Side-chain substitutions in a nanobody designed against NIF3

The target was the bacterial NGG1p interacting factor NIF3, with this sequence: MFQISFYVPETKLELIKNAMFEAGAGRFNDYENCTWQTIGMGQFKPIKNANPAIGCLDKLETVKEYKVEMICASNHLSSVISAMKSAHPYEQVAYAVIKMENQ

The starting nanobody, numbered sequentially along its chain, was: QVQLQESGGGLVQPGGSLRLSCAASGRISGIAEMSWFRQAPGKEREFVAVARRKNNKIFYADSVQGRFTVSRDDAKNTVYLQMNSLKPEDTAVYYCAILIQVTIFASKEYWGQGTQVTVSA

Predicted starting complex, target first:
Amino acid sequence: MFQISFYVPETKLELIKNAMFEAGAGRFNDYENCTWQTIGMGQFKPIKNANPAIGCLDKLETVKEYKVEMICASNHLSSVISAMKSAHPYEQVAYAVIKMENQ
Amino acid sequence: QVQLQESGGGLVQPGGSLRLSCAASGRISGIAEMSWFRQAPGKEREFVAVARRKNNKIFYADSVQGRFTVSRDDAKNTVYLQMNSLKPEDTAVYYCAILIQVTIFASKEYWGQGTQVTVSA
Repeated sequence: MFQISFYVPETKLELIKNAMFEAGAGRFNDYENCTWQTIGMGQFKPIKNANPAIGCLDKLETVKEYKVEMICASNHLSSVISAMKSAHPYEQVAYAVIKMENQ
Repeated sequence: QVQLQESGGGLVQPGGSLRLSCAASGRISGIAEMSWFRQAPGKEREFVAVARRKNNKIFYADSVQGRFTVSRDDAKNTVYLQMNSLKPEDTAVYYCAILIQVTIFASKEYWGQGTQVTVSA
């Protein structure tokens, strides 16, 4: 059993979760669509010659972003990751995969 | 910092065509998506189309597939929506939106003011 975590803007939250559920994530016994999510704050400071669309040079900025966590069985892992990346708007997707102990 | 201006709305007969445009101004970099949404009176805002920079992917809502075409001109930071074979059900305020990715942990959406499209029988 694996835990997958990733970051997503609010407007893509349900779309990406549903794509992952369809690929086999979030199933546990007689429950489906199992996920955990939290709203958080992404943080950055534009520096040097940055031309920021958000914020100002040398000023710390924060923006809201969701972190999502799901479990999936080993046999679904590859298809679930592929579904998440395909639905995600970002070229590079920040995600982690952790093997869960003592299933 | 970022402003969006829609144009091209109006009144049209069923079966007619309109072309919407939305120009983004300000300091703009990292636009991941340029999108169209619409909201009819008394209904929730719904997705219409998106032009994604990643692999130049384009997606449409089922209700507009084959009738609407989205495109983007990155040199002008402008997204277009060509609407053909318009139906009374397409009557709504049409909004453009852009998604700007700043970091792997931070992005923001910007929304336009909307432009009215009315398809009268």

All structures and binding outcomes here are computational predictions, and none was measured.

The first variant changed F to L at position 105, in CDR3, and ranked about level with the starting design, which was retained. Neither could be placed reliably on the target, so no contacts could be compared.

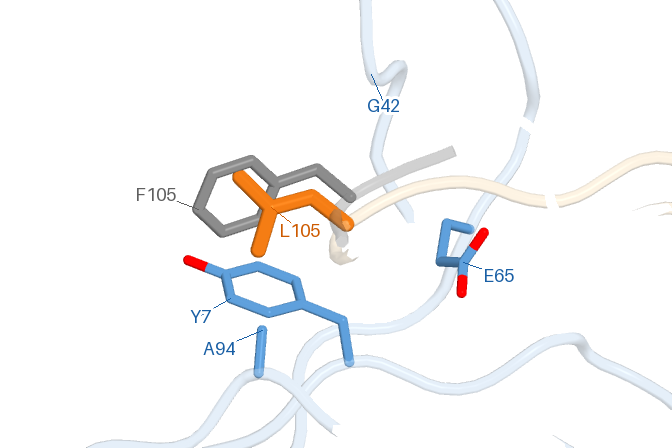
F to L at binder position 105 near target Y7 and A94, with the old side chain gray, the new one orange and target residues blue. In every panel, a dashed line is a polar contact in that particular model; the text counts only contacts that most of the models share.

Changing R to L at position 52 in CDR2, together with I to P at position 104 in CDR3, gave a variant that ranked better and became the best design so far. A credible binding arrangement now emerged. L52 lay against target A87 and P89, nonpolar partners that plausibly suited leucine better than charged arginine. P104 only grazed target Y7, Y90, Q92 and A94, although proline could have helped by restricting the loop's backbone. The two contributions could not be separated.

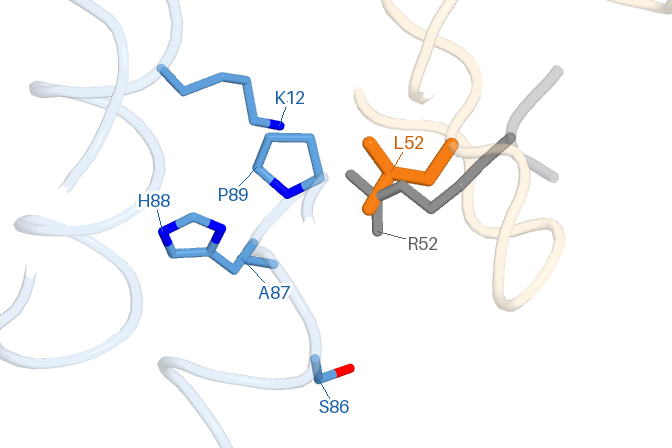
R to L at binder position 52, beside target A87 and P89.

The next variant, I to F at position 100 with S to P at position 107, ranked worse. In CDR3, I100 had touched target A53, and S107 had rested against target Y90 and hydrogen-bonded to it. The variant had no dependable placement. Proline lacks both a hydroxyl and a backbone NH, while phenylalanine needs more room than isoleucine, so either could have been responsible.

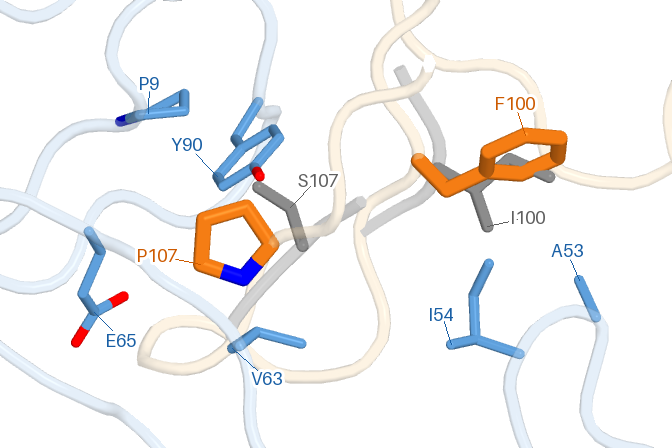
S to P at binder position 107 and I to F at position 100, with target A53 and Y90.

Substituting A to F at position 32 in CDR1 and F to H at position 105 left the ranking essentially unchanged, and neither was kept. H105 met target Y7 and A94 as phenylalanine had, whereas F32 did not maintain alanine's contact with target P89. Elsewhere, binder E33 lost its salt bridge to target K12 while binder S29, I31 and F47 gained contacts, so gains and losses may have cancelled.

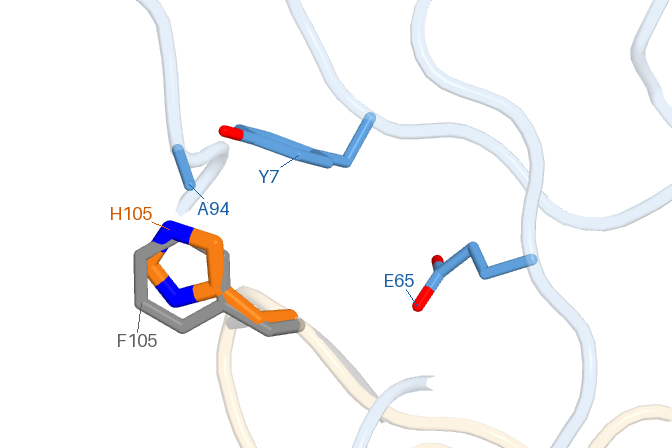
F to H at binder position 105, near target Y7 and A94.

With E to D at position 33 in CDR1, the nanobody was predicted to bind far more tightly, and this became the best design so far. Both acids formed a salt bridge with target K12 and touched target P89. Aspartate, one methylene shorter, gave up glutamate's additional packing against that lysine, and binder W111 in the framework now reached target T11. The shorter acid may have let the surfaces settle together while preserving the charge pair.

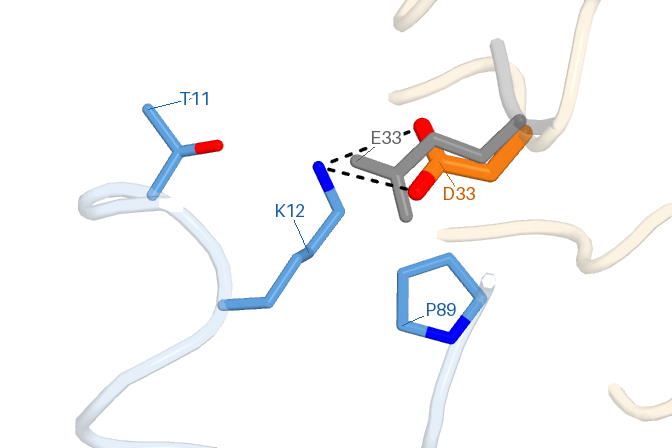
E to D at binder position 33, with target T11, K12 and P89.

A variant combining D to T at position 33 with P to I at position 104 ranked far worse. Neutral threonine lost the salt bridge to target K12 and scarcely reached target P89. I104 rested on target A94 in place of proline's several light contacts, and binder R27 lost its hydrogen bond to the backbone of target P52. The missing charge was a plausible cause, but the loss of proline could also have mattered.

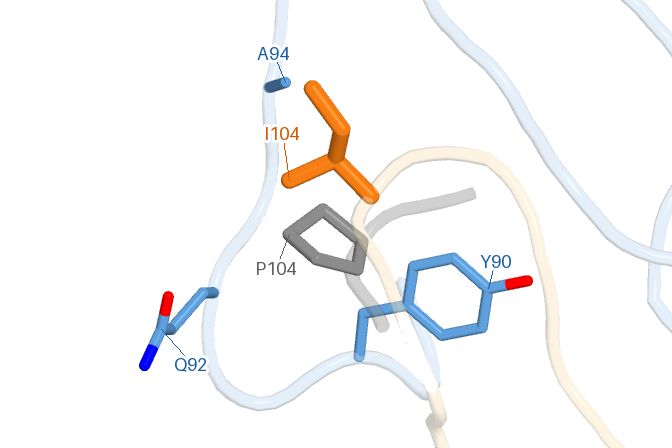
P to I at binder position 104, near target Y90, Q92 and A94.

A to V at position 32, paired with Y to F at position 110 in CDR3, ranked better, and both were carried forward in the best design so far. Valine kept the contact with target P89, offering more nonpolar surface than alanine. Without the tyrosine hydroxyl, position 110 exchanged a hydrogen bond to the backbone of target A53 for contact with target I54. Better hydrophobic packing was a reasonable explanation, though neither substitution was tested alone.

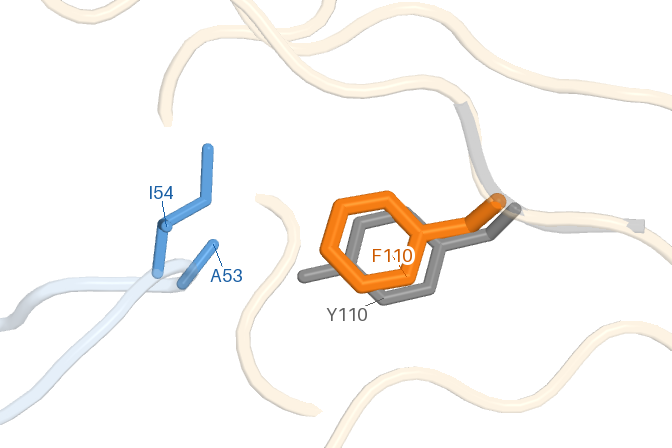
Y to F at binder position 110, beside target A53 and I54.

Predicted binding was weaker after L to I at position 99 in CDR3. Leucine had touched target P9 and P89, whereas isoleucine touched P9 and K12. Binder E109 lost its salt bridge to target K12, despite new contacts to that lysine from binder D33 and S35. Moving the side-chain branch closer to the backbone apparently disturbed the arrangement around the lysine.

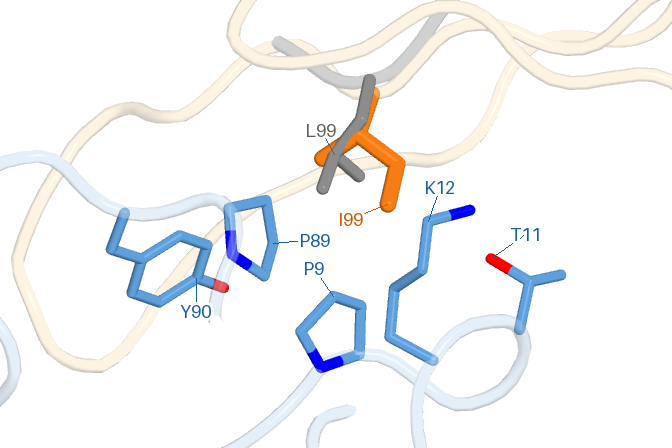
L to I at binder position 99, among target P9, K12 and P89.

Two lysines, R to K at position 27 in CDR1 and S to K at position 107, produced a variant that ranked far worse and could not be positioned with confidence. R27 had hydrogen-bonded to the backbone of target P52 and touched target A53, while S107 had bonded to target Y90. Lysine offers fewer hydrogen-bonding options than arginine and is much longer than serine, so either site may have suffered.

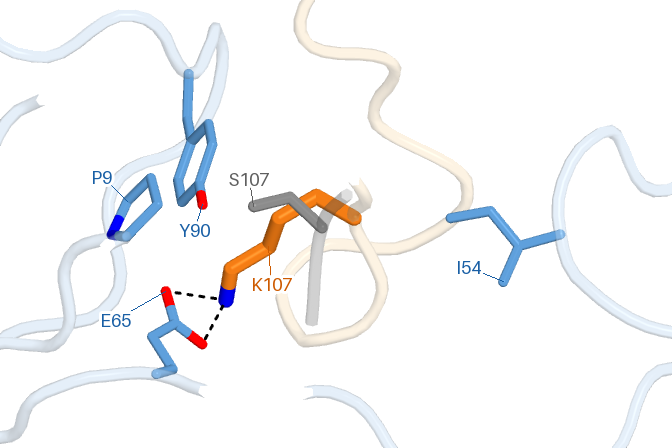
S to K at binder position 107, near target P9, E65 and Y90.

The variant with N to Y at position 55 in CDR2 and K to W at position 108 in CDR3 was predicted to bind much more weakly. Tryptophan extended lysine's contact with target I54 to target F44, E61 and V63. Y55, however, found no lasting partner, where asparagine had hydrogen-bonded to the backbone of target S86. Binder K57 also lost its bond to that serine, and binder R27 left target P52 and A53. The added hydrophobic contact seemingly did not compensate.

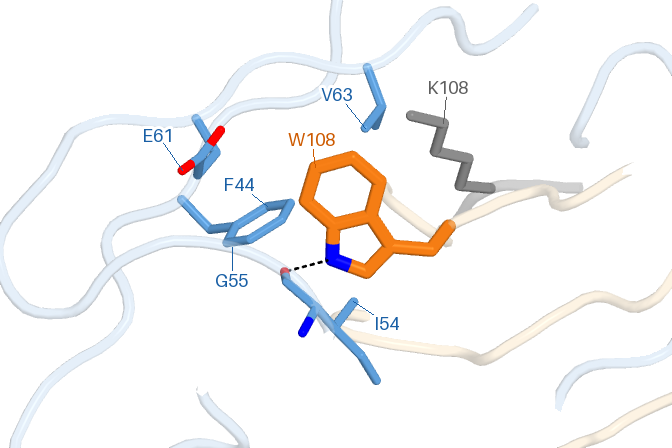
K to W at binder position 108, with target F44, I54, E61 and V63.

P to I at position 104, this time with K to I at position 108, ranked worse. I104 again settled on target A94, and I108 preserved the contact with target I54. Nearby, binder Q101 lost its hydrogen bond to the backbone of target E91, and binder V102 parted from target I54. This suggested a shift in CDR3, attributable to either substitution.

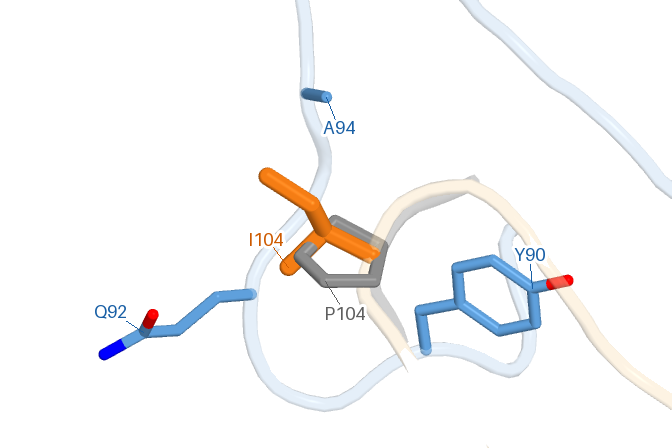
P to I at binder position 104, beside target Y90, Q92 and A94.

The ranking fell sharply for S to D at position 107 combined with E to P at position 109. Aspartate kept hydrogen bonding to target Y90 and added contact with target P9. Proline still touched target T11, but lacked glutamate's hydrogen bond to it and the salt bridge to target K12. Losing those bonds may have been costly, as may placing a charge between two target rings.

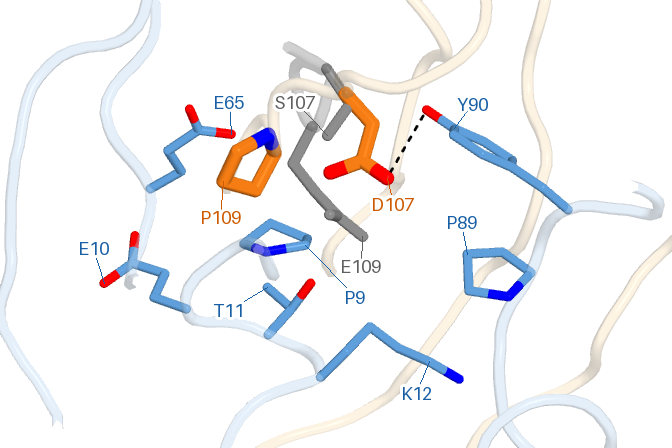
S to D at binder position 107 and E to P at position 109, with target T11, K12 and Y90.

Reversing the earlier substitution, D to E at position 33, made predicted binding far weaker. The salt bridge to target K12 and contact with target P89 survived, but binder W111 again failed to reach target T11. This supported the inference that the acid's length mattered even when its charge was unchanged.

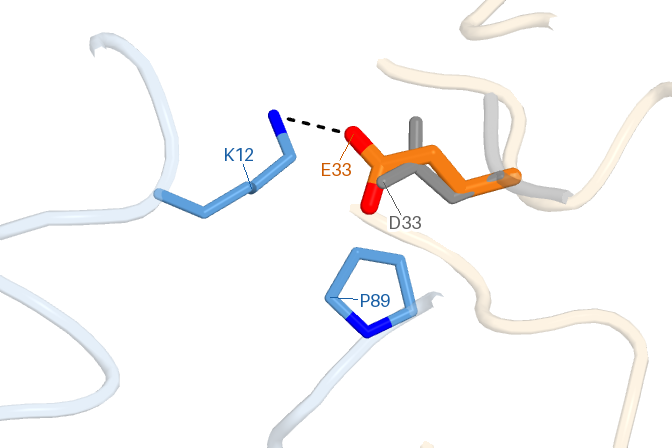
D to E at binder position 33, beside target K12 and P89.

V to I at position 32 with I to V at position 100 ranked far worse. The larger I32 touched target Y90 as well as P89, while the smaller V100 only brushed target A53. Binder D33 lost contact with target P89, binder Q101 lost its bond to target E91, and binder E109 came close to the like-charged target E10. Small changes in volume may thus have spread to neighboring interactions.

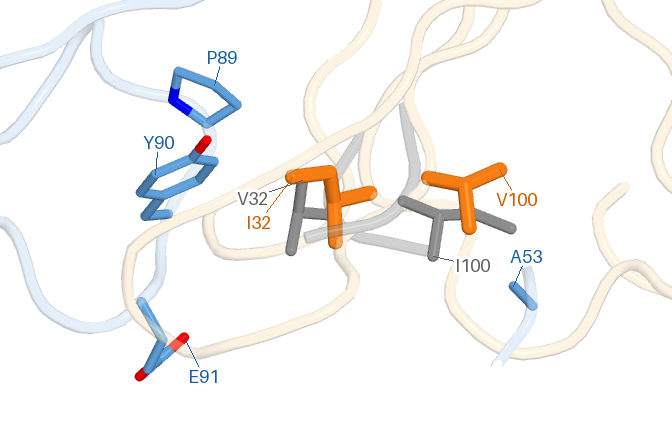
V to I at binder position 32 and I to V at position 100, with target A53, P89 and Y90.

When D to E at position 33 was combined with K to I at position 108, the variant ranked far worse. E33 retained the salt bridge to target K12 and I108 still met target I54, but binder W111, V102 and R27 each lost contact. Glutamate alone had already caused a large drop, so isoleucine evidently did not rescue it, and its own effect remained unclear.

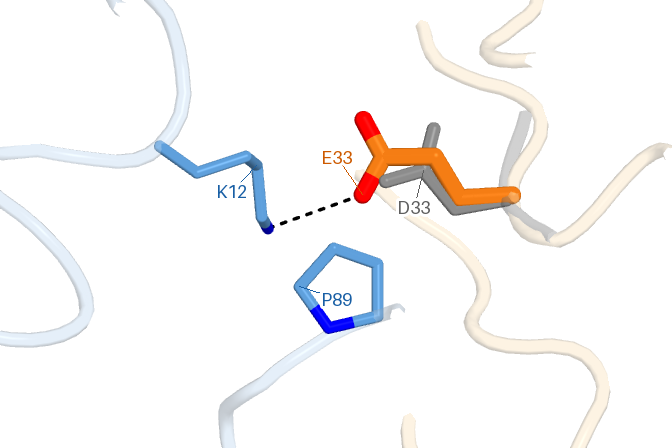
D to E at binder position 33, with target K12 and P89.

L to I at position 52 made little difference to the ranking, and leucine was retained. Isoleucine touched target A87 but no longer P89, while binder S35 gained a hydrogen bond to target K12 and binder K57 leaned against target S86. This site appeared to tolerate either branching pattern.

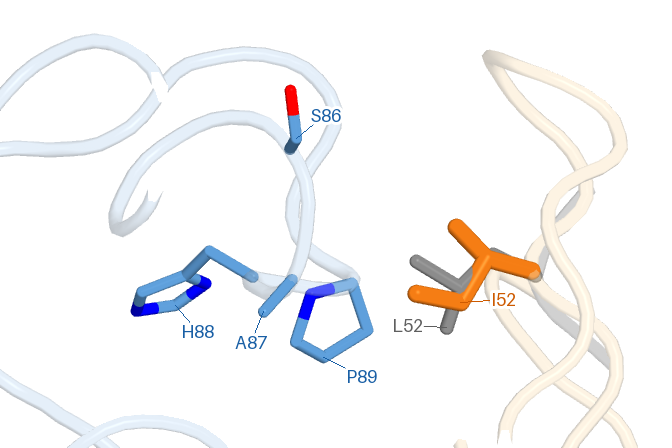
L to I at binder position 52, near target S86, A87 and P89.

On its own, P to N at position 104 was predicted to weaken binding greatly. Asparagine rested on target A94, whereas proline had only skimmed that residue and target Y7, E65, Y90 and Q92. These contacts did not explain so large a drop. Since both variants that restored isoleucine had also ranked worse, proline probably served to shape CDR3.

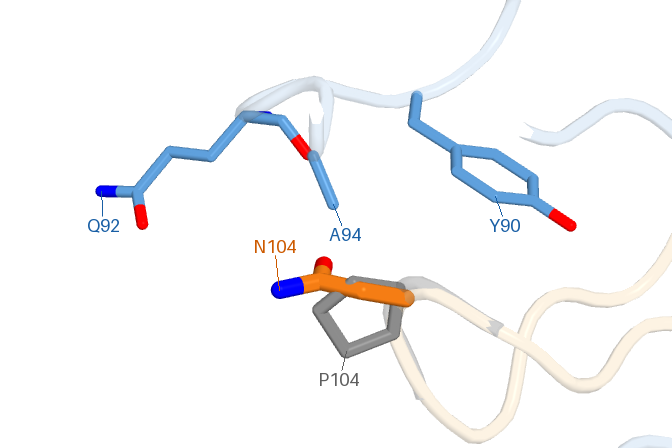
P to N at binder position 104, near target Y90, Q92 and A94.

A variant carrying V to T at position 32 and S to T at position 107 ranked far worse. T32 still touched target P89, and T107 kept the hydrogen bond to target Y90 while reaching target P9. Farther away, binder R27 lost its bond to the backbone of target P52 and shifted toward target N51, and binder R27 and I100 both left target A53. Added polarity at 32 or added bulk at 107 may have displaced the loops.

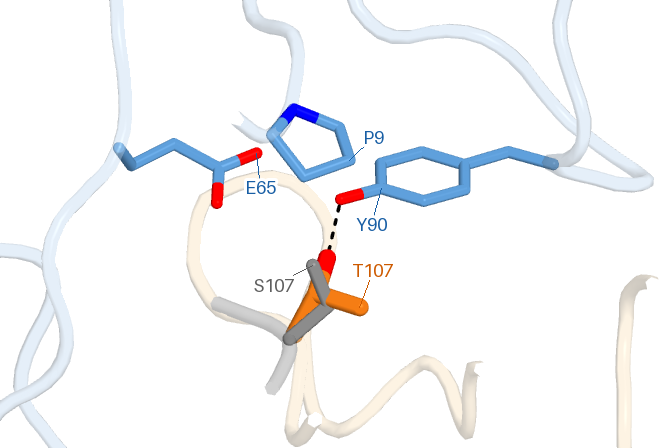
S to T at binder position 107, beside target P9 and Y90.

The best design overall ranked far better than the start and had a confidently predicted interface. It carried A to V at position 32, E to D at 33, R to L at 52, I to P at 104 and Y to F at 110, giving this sequence: QVQLQESGGGLVQPGGSLRLSCAASGRISGIVDMSWFRQAPGKEREFVAVALRKNNKIFYADSVQGRFTVSRDDAKNTVYLQMNSLKPEDTAVYYCAILIQVTPFASKEFWGQGTQVTVSA

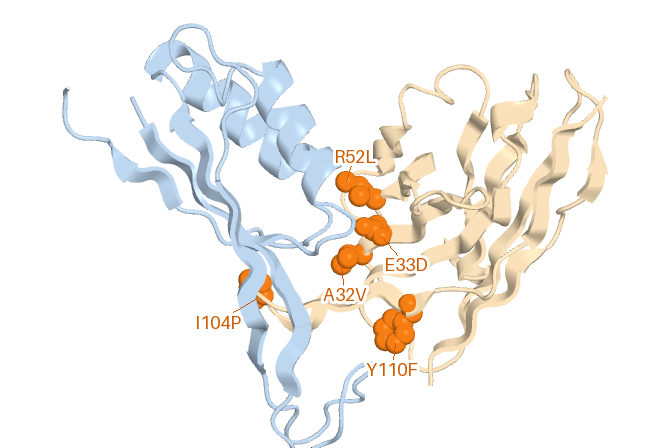
The whole final complex, with the target pale blue, the binder pale orange and side chains that differ from the start shown as orange spheres.

Against this target, the predictions favored two binder acids around target K12, specifically the short aspartate at 33 and glutamate at 109, with framework F37 and W111 against target T11. They favored aliphatic binder side chains around target P89, namely valine at 32, leucine or isoleucine at 52, and leucine at 99. Binder I100, V102, F105 and F110 supplied further nonpolar contact across target A53, I54, F44, Y7 and A94. Hydrogen bonds came from binder R27 to target P52, from binder K54, N55 and K57 to the target stretch from K85 to Y90, from binder Q101 to target E91, and from the small binder S107 to target Y90. Proline was preferred at binder position 104 despite its faint contacts.

The clearest changes to avoid, each disfavored on its own, were glutamate at binder position 33, isoleucine at 99 and asparagine at 104. Every variant replacing binder S107 or K108 also ranked worse, although each carried a second substitution. Extra contact at an altered position did not reliably improve predicted binding, and it often came with losses elsewhere in the interface.